# Editing an antibody Fv against a Caproiciproducens DUF2577 protein

The target, a DUF2577 domain-containing protein from Caproiciproducens (possibly just one domain): MEDNPYVKIVQLVRNQADRQIPTLFRLGTVISPNPLKIDVSSTVQDEGALFKNAALGELESGDSVLLVTLDGDQHFIILCKVVGV

The starting Fv: VH: DVQLQESGPSLVKPSQTLSLTCSVTGDSITRGAWSWIRKFPGNRLEYMGFVLQSGLAVYNPSLKSRISITRDTSKNQYYLDLNSVTTEDTATYYCANAKMEYWGQGTLVTVSA VL: DIVLTQSPATLSVTPGNSVSLSCRASQSISKYLHWYQQKSHESPRLLIKYVSKLMSGIPSRFSGSGSGTDFTLSINSVETEDFGMYFCQQGYNDGFTFGGGTKLEIK

Computed backbone of the complex, before any changes:
Amino acid sequence: MEDNPYVKIVQLVRNQADRQIPTLFRLGTVISPNPLKIDVSSTVQDEGALFKNAALGELESGDSVLLVTLDGDQHFIILCKVVGV
Amino acid sequence: DVQLQESGPSLVKPSQTLSLTCSVTGDSITRGAWSWIRKFPGNRLEYMGFVLQSGLAVYNPSLKSRISITRDTSKNQYYLDLNSVTTEDTATYYCANAKMEYWGQGTLVTVSA
Amino acid sequence: DIVLTQSPATLSVTPGNSVSLSCRASQSISKYLHWYQQKSHESPRLLIKYVSKLMSGIPSRFSGSGSGTDFTLSINSVETEDFGMYFCQQGYNDGFTFGGGTKLEIK
Repeated sequence: MEDNPYVKIVQLVRNQADRQIPTLFRLGTVISPNPLKIDVSSTVQDEGALFKNAALGELESGDSVLLVTLDGDQHFIILCKVVGV
Repeated sequence: DVQLQESGPSLVKPSQTLSLTCSVTGDSITRGAWSWIRKFPGNRLEYMGFVLQSGLAVYNPSLKSRISITRDTSKNQYYLDLNSVTTEDTATYYCANAKMEYWGQGTLVTVSA
Repeated sequence: DIVLTQSPATLSVTPGNSVSLSCRASQSISKYLHWYQQKSHESPRLLIKYVSKLMSGIPSRFSGSGSGTDFTLSINSVETEDFGMYFCQQGYNDGFTFGGGTKLEIK
């Protein structure tokens, strides 16, 4: 009962599954709104790699944004602006 | 409230490096982008560049070969280094956040032999 | 590069009168035009973003208008504390160009 090997196997499988779920979210900073350029993790992304939420308002240089990465960081969707509280 | 304060020498000789510090209080410099702007005699303003949340710097192309903007997040400070200065670099230097909503008080730097 | 041309270079006005300051861009910058005030011995202060959005704490006698290439800052009933330099600035791209400024001075 105390060292149930079935319980240990279940816990190991659950821990491995949690480790296999990568984060798809990135934070970025707007460099330029026109043409659109965003710094994502020290790499400048341009209009060829960027899509945005259709309801996203105007962006300005220095805005922080939340992005979702696609295709192994080849494309990004800009979800929203973010601010500190 | 966010406050910025420039510090550094007021006199620099030609061909030397102008080095300034901006100390930020009331916010972390990791939570935004931070810039340097200068005002020449005759009231002309020039945007010099900024450092992003990632630590990547973006520079005014006219200064690209001479400018470096860096930061030290543990001190909540960011820095301007301008190499090979001439008398034409005499100006009041301001630090500001990238959106230019918060400005330091400015520091006059004179480049003179 | 986007060049911003401000006119006039100097504008003399008696307090109580209204003035308009011009900023013209060398290409369309849509509504990415911002206005700053700088009084003697002070840092620049952001007055207006995006042509017409008045910043918190700025008196309502300030207003902005225009689009594309032609922009105007208006000061209705100028007060003595309004004298100083006024700059426009483009936020359309990462060049962040400033205009040459207009000095508002007492007549």

The site spans strands and loops. Thr29 and Ile31 offer packing surface near acidic Asp39, while Glu58, Glu60 and Asp63 form a negatively charged stretch. All binding effects and structures described here are computed, not measured.

Antibody residues carry H: (heavy chain) or L: (light chain), and target residues have no prefix. Numbering is sequential along each chain. Each candidate is built on, and compared with, the best so far, called the working design.

## Phenylalanine in place of L:Gly91

What does a ring do here in CDR-L3? It is predicted to weaken binding. Glycine only grazes Pro33 and may leave little room for a side chain, but the candidate's pose is too uncertain to tell.

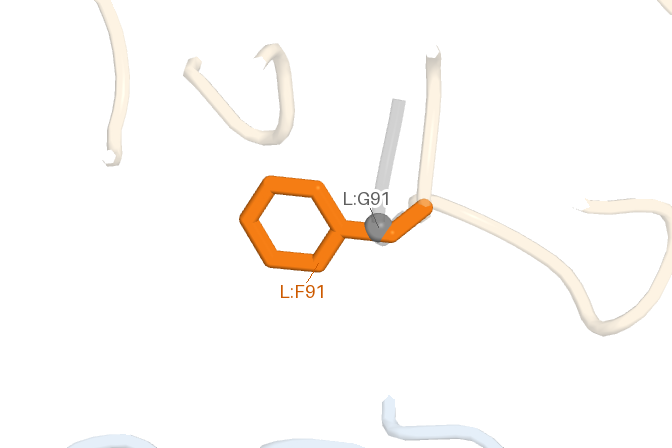
Phenylalanine in place of L:Gly91, with the old side chain gray and the new orange; target residues, blue in close-ups, are too distant to appear here. Only one of the repeated predictions is pictured each time, with dashes for its possible hydrogen bonds; the text follows the consensus of the predictions, so the two can differ.

## Histidine in place of H:Ser54, asparagine in place of H:Leu56

How does this polar CDR-H2 pair fare? Predicted binding is essentially unchanged, so the working design stays. Histidine rests against Ser41 and Ser42 but loses serine's hydrogen bond to Asp39. Asparagine bonds to the Ser42 backbone, whereas leucine only brushes Asp39 and Val44. Loss and gain may cancel.

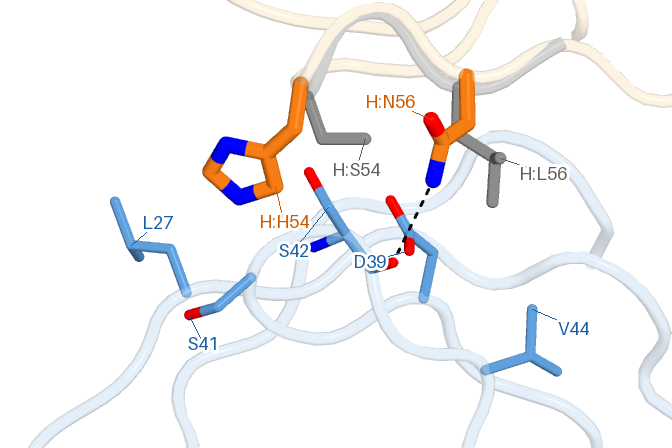
Histidine in place of H:Ser54 and asparagine in place of H:Leu56, near Asp39 and Ser42.

## Leucine in place of L:Asn93

What if this CDR-L3 position turns hydrophobic? The candidate ranks worse. Asparagine lightly touches Ser32, Pro33, Asn34 and Ser61. Leucine cannot be placed reliably, so contacts do not explain the loss.

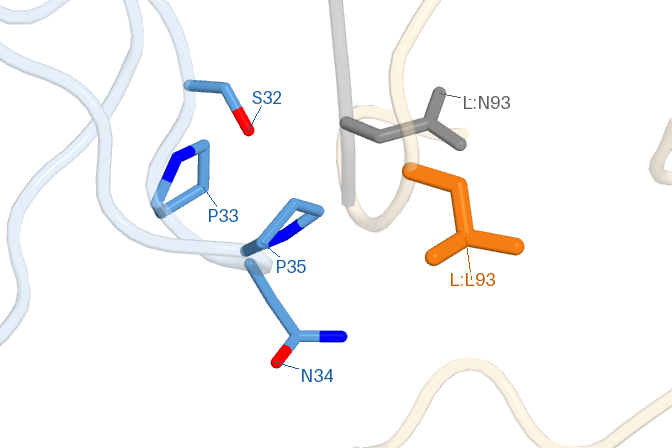
Leucine in place of L:Asn93, beside Ser32, Pro33 and Asn34.

## Proline in place of H:Gln53

How does CDR-H2 take to proline? Predicted binding is stronger, and the edit is kept. Glutamine's hydrogen bonds to Thr29 and Ser64 give way to packing against Thr29, and L:Lys31 loses contact with Glu58. Proline restricts the backbone and may hold the loop in a suitable shape, though contacts alone do not account for the gain.

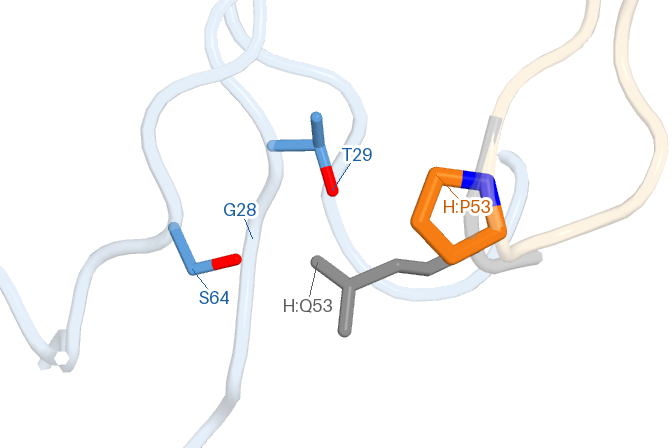
Proline in place of H:Gln53, with Thr29 and Ser64.

## Arginine in place of H:Lys99

Can one positive residue replace another in CDR-H3? Arginine comes out behind in the prediction. Lysine lies against Glu60, Gly62 and Asp63 and forms a salt bridge with Asp63. Arginine's broader tip may fit less well, but there is no dependable pose to check.

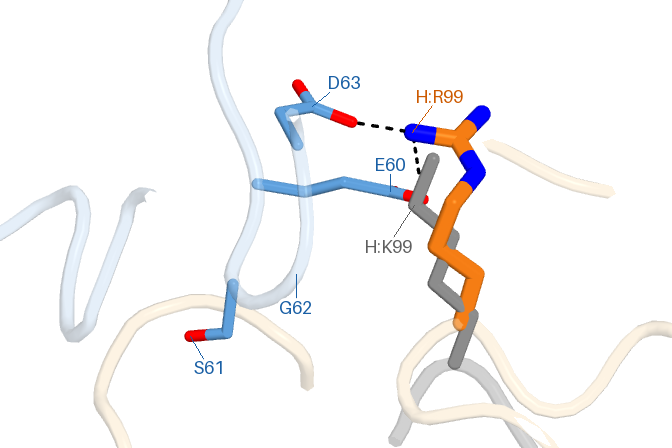
Arginine in place of H:Lys99, near Glu60 and Asp63.

## Arginine in place of H:Leu56, threonine in place of L:Asn93

What comes of editing both chains? Predicted binding is improved, and both edits join the working design. Where leucine makes only glancing contact, arginine forms a salt bridge with Asp39, bonds to the Ser42 backbone and leans on Val44. Threonine keeps asparagine's faint contacts. Charge pairing is a plausible cause, but neither edit is tested alone.

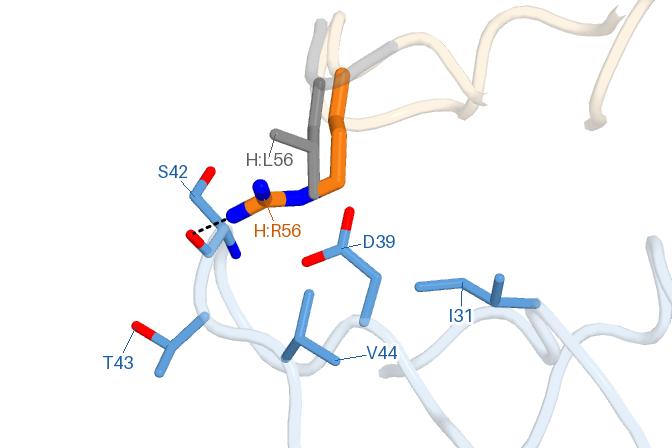
Arginine in place of H:Leu56, with Asp39, Ser42 and Val44.

## Alanine in place of H:Lys99, methionine in place of L:Asp94

What happens without these two charges? Predicted binding is reduced. Alanine holds no lasting contact, so the Asp63 salt bridge goes. In CDR-L3, methionine keeps aspartate's contact with Ser32 but not Ile31. L:Tyr92 also loses a backbone hydrogen bond with Asn34. New Glu60 contacts from L:Tyr32 and L:His34 apparently fail to compensate.

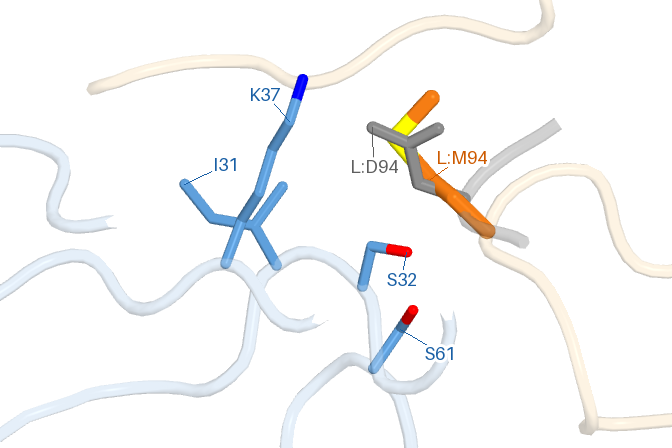
Methionine in place of L:Asp94, beside Ile31 and Ser32.

## Phenylalanine in place of L:Tyr50

Does this CDR-L2 hydroxyl matter? Removing it is predicted to strengthen binding, and the edit carries forward. Tyrosine hydrogen-bonds to Glu60 in the starting model, but in the working design it just rests on Glu58. Phenylalanine lies against both glutamates, suggesting that packing is the ring's main job.

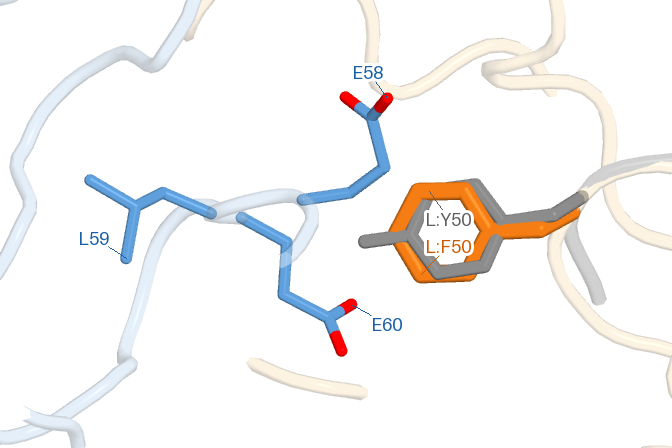
Phenylalanine in place of L:Tyr50, with Glu58 and Glu60.

## Leucine in place of H:Lys99, phenylalanine in place of L:Tyr92

How do these less polar side chains compare? The candidate ranks far worse. In CDR-L3, phenylalanine preserves tyrosine's packing and backbone hydrogen bonds with Asn34. Leucine still meets Glu60 but loses Gly62 and the Asp63 salt bridge, while H:Phe50 gains contact with Ser61. Leaving Asp63 without its partner is the likeliest cost, though the edits are not separated.

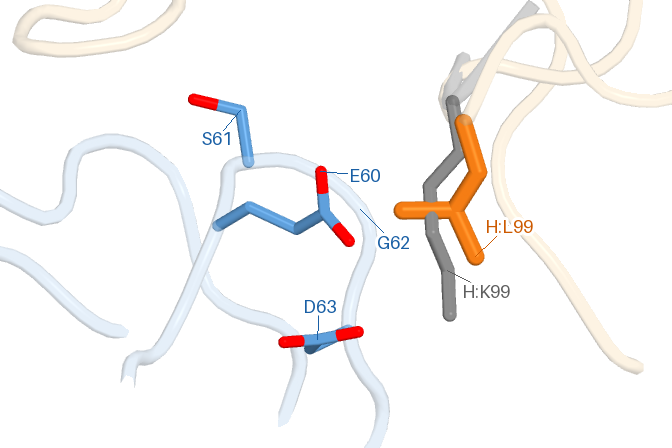
Leucine in place of H:Lys99, near Glu60, Gly62 and Asp63.

## Threonine in place of H:Ser54, valine in place of L:Phe50

What do two branched side chains bring? Predicted binding is weaker. Threonine retains serine's contacts and adds packing against Asp39. Valine, unlike the ring, misses Glu58 and scarcely reaches Glu60, and H:Lys99 also stops packing against Glu60. The missing ring may be responsible, but threonine could contribute.

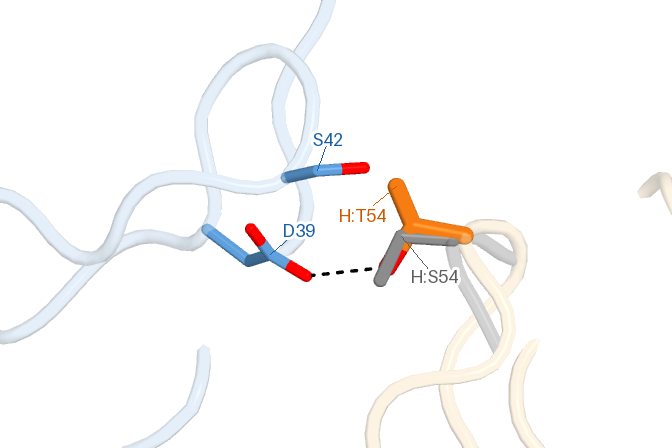
Threonine in place of H:Ser54, with Asp39 and Ser42.

## Isoleucine in place of both H:Leu52 and H:Val58

Does reshaping hydrophobic CDR-H2 residues make a difference? The pair comes out ahead in the prediction and is kept. H:Ile52 retains leucine's contacts with Thr29 and Asp39 but leaves Ile31, which H:Ile58 covers as valine does. With no new partners, a closer joint fit is only a possible explanation.

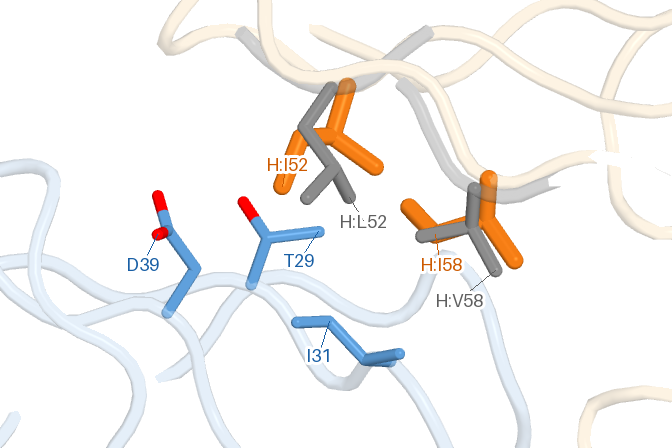
Isoleucine in place of H:Leu52 and H:Val58, by Thr29, Ile31 and Asp39.

## Arginine in place of L:Lys53, glutamate in place of L:Met55

What follows from these charged CDR-L2 edits? The candidate ranks about level and is not adopted. Neither original residue holds a contact with the target. Arginine just skims Glu60 and glutamate makes no stable contact, so both seem peripheral.

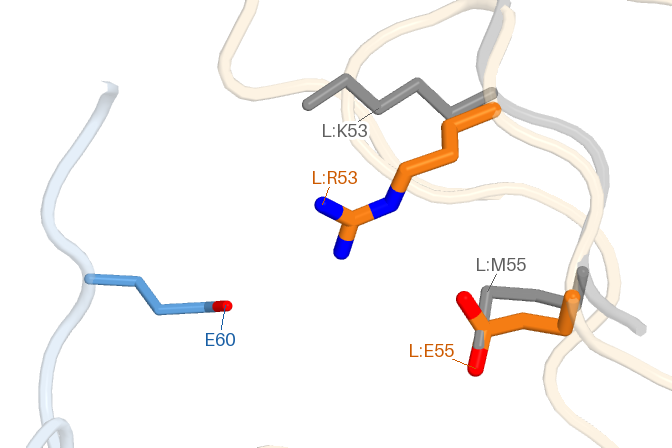
Arginine in place of L:Lys53 and glutamate in place of L:Met55, with Glu60.

## Arginine in place of L:Lys53

And the arginine alone? Predicted binding is again about unchanged, and lysine stays. Neither side chain consistently reaches the target, which probably explains the indifference.

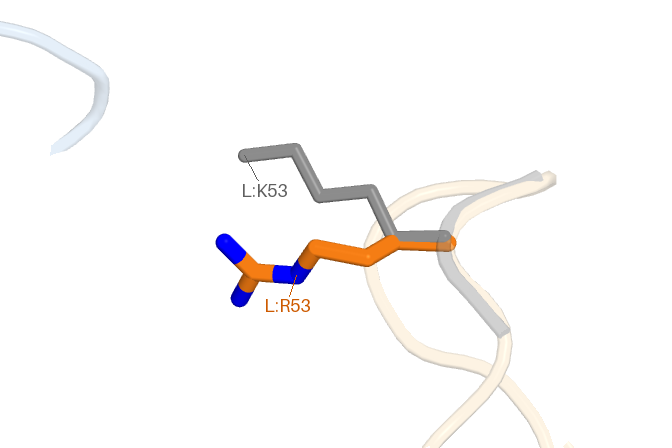
Arginine in place of L:Lys53, with no target residue near enough to draw.

## Asparagine in place of H:Ile52

How does an amide fare here in CDR-H2? It is predicted to weaken binding. Asparagine still touches Thr29 and trades packing against Asp39 for a hydrogen bond. That bond may not repay the lost hydrophobic surface and the cost of stripping water from an amide.

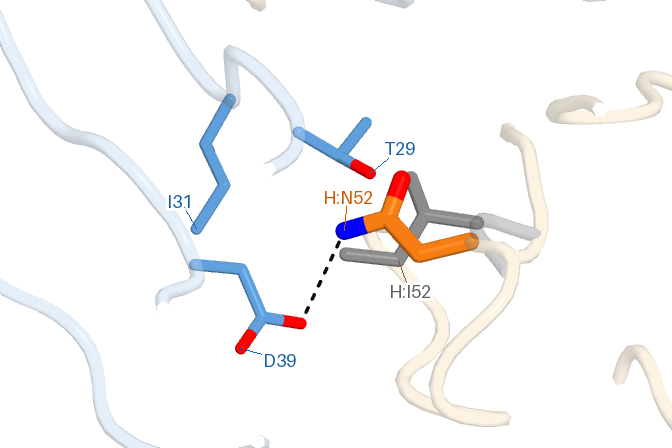
Asparagine in place of H:Ile52, near Thr29, Ile31 and Asp39.

## Tryptophan in place of H:Arg56

What about a large aromatic in the same loop? Predicted binding is reduced. Tryptophan keeps the Val44 contact but loses the Asp39 salt bridge and the Ser42 backbone bond, suggesting that arginine supplies more than bulk.

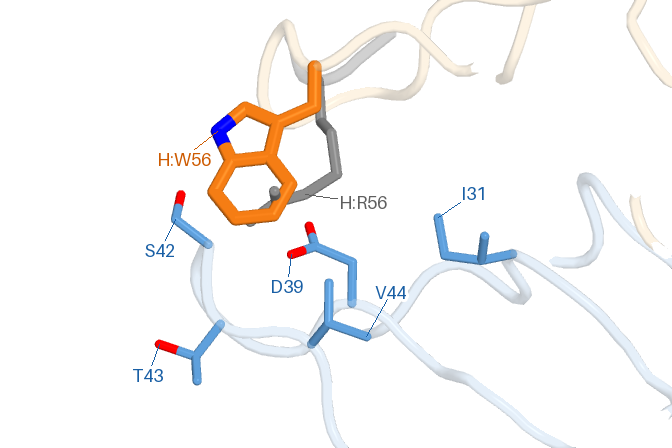
Tryptophan in place of H:Arg56, with Asp39, Ser42 and Val44.

## The final design and what the target wants

The best design overall is the candidate that introduces H:Ile52 and H:Ile58, also carrying H:Pro53, H:Arg56, L:Phe50 and L:Thr93. It ranks far better than the start, and its interface is predicted with moderate confidence.

The final Fv: VH: DVQLQESGPSLVKPSQTLSLTCSVTGDSITRGAWSWIRKFPGNRLEYMGFVIPSGRAIYNPSLKSRISITRDTSKNQYYLDLNSVTTEDTATYYCANAKMEYWGQGTLVTVSA VL: DIVLTQSPATLSVTPGNSVSLSCRASQSISKYLHWYQQKSHESPRLLIKFVSKLMSGIPSRFSGSGSGTDFTLSINSVETEDFGMYFCQQGYTDGFTFGGGTKLEIK

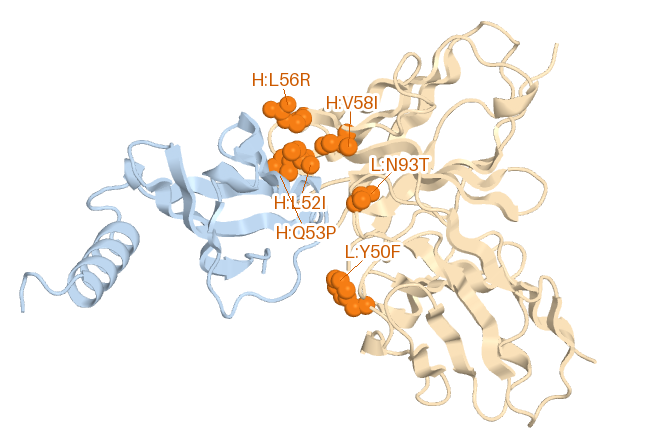
The final complex, with the target pale blue, the binder pale orange and side chains that differ from the start as orange spheres.

Around Thr29 and Ile31, the predictions favor nonpolar packing from H:Ile52, H:Pro53 and H:Ile58, alongside the unedited H:Phe50. At Asp39 they favor a positive hydrogen-bond donor, H:Arg56, with the H:Ser54 hydroxyl also bonded there.

Along the acidic stretch, they favor H:Lys99 paired with Asp63 and the plain ring of L:Phe50 against Glu58 and Glu60. The modelled interface also includes L:Lys49 paired with Glu60, L:Tyr32 bonded to Glu58 and the L:Tyr92 backbone bonded to Asn34, though no candidate isolates their worth.

The predictions argue against replacing H:Lys99, even with arginine, and against an amide at H:52, uncharged bulk at H:56, phenylalanine at L:91, leucine at L:93 and probably losing the ring at L:50. They favor well-placed charges and close packing over simply adding hydrogen bonds.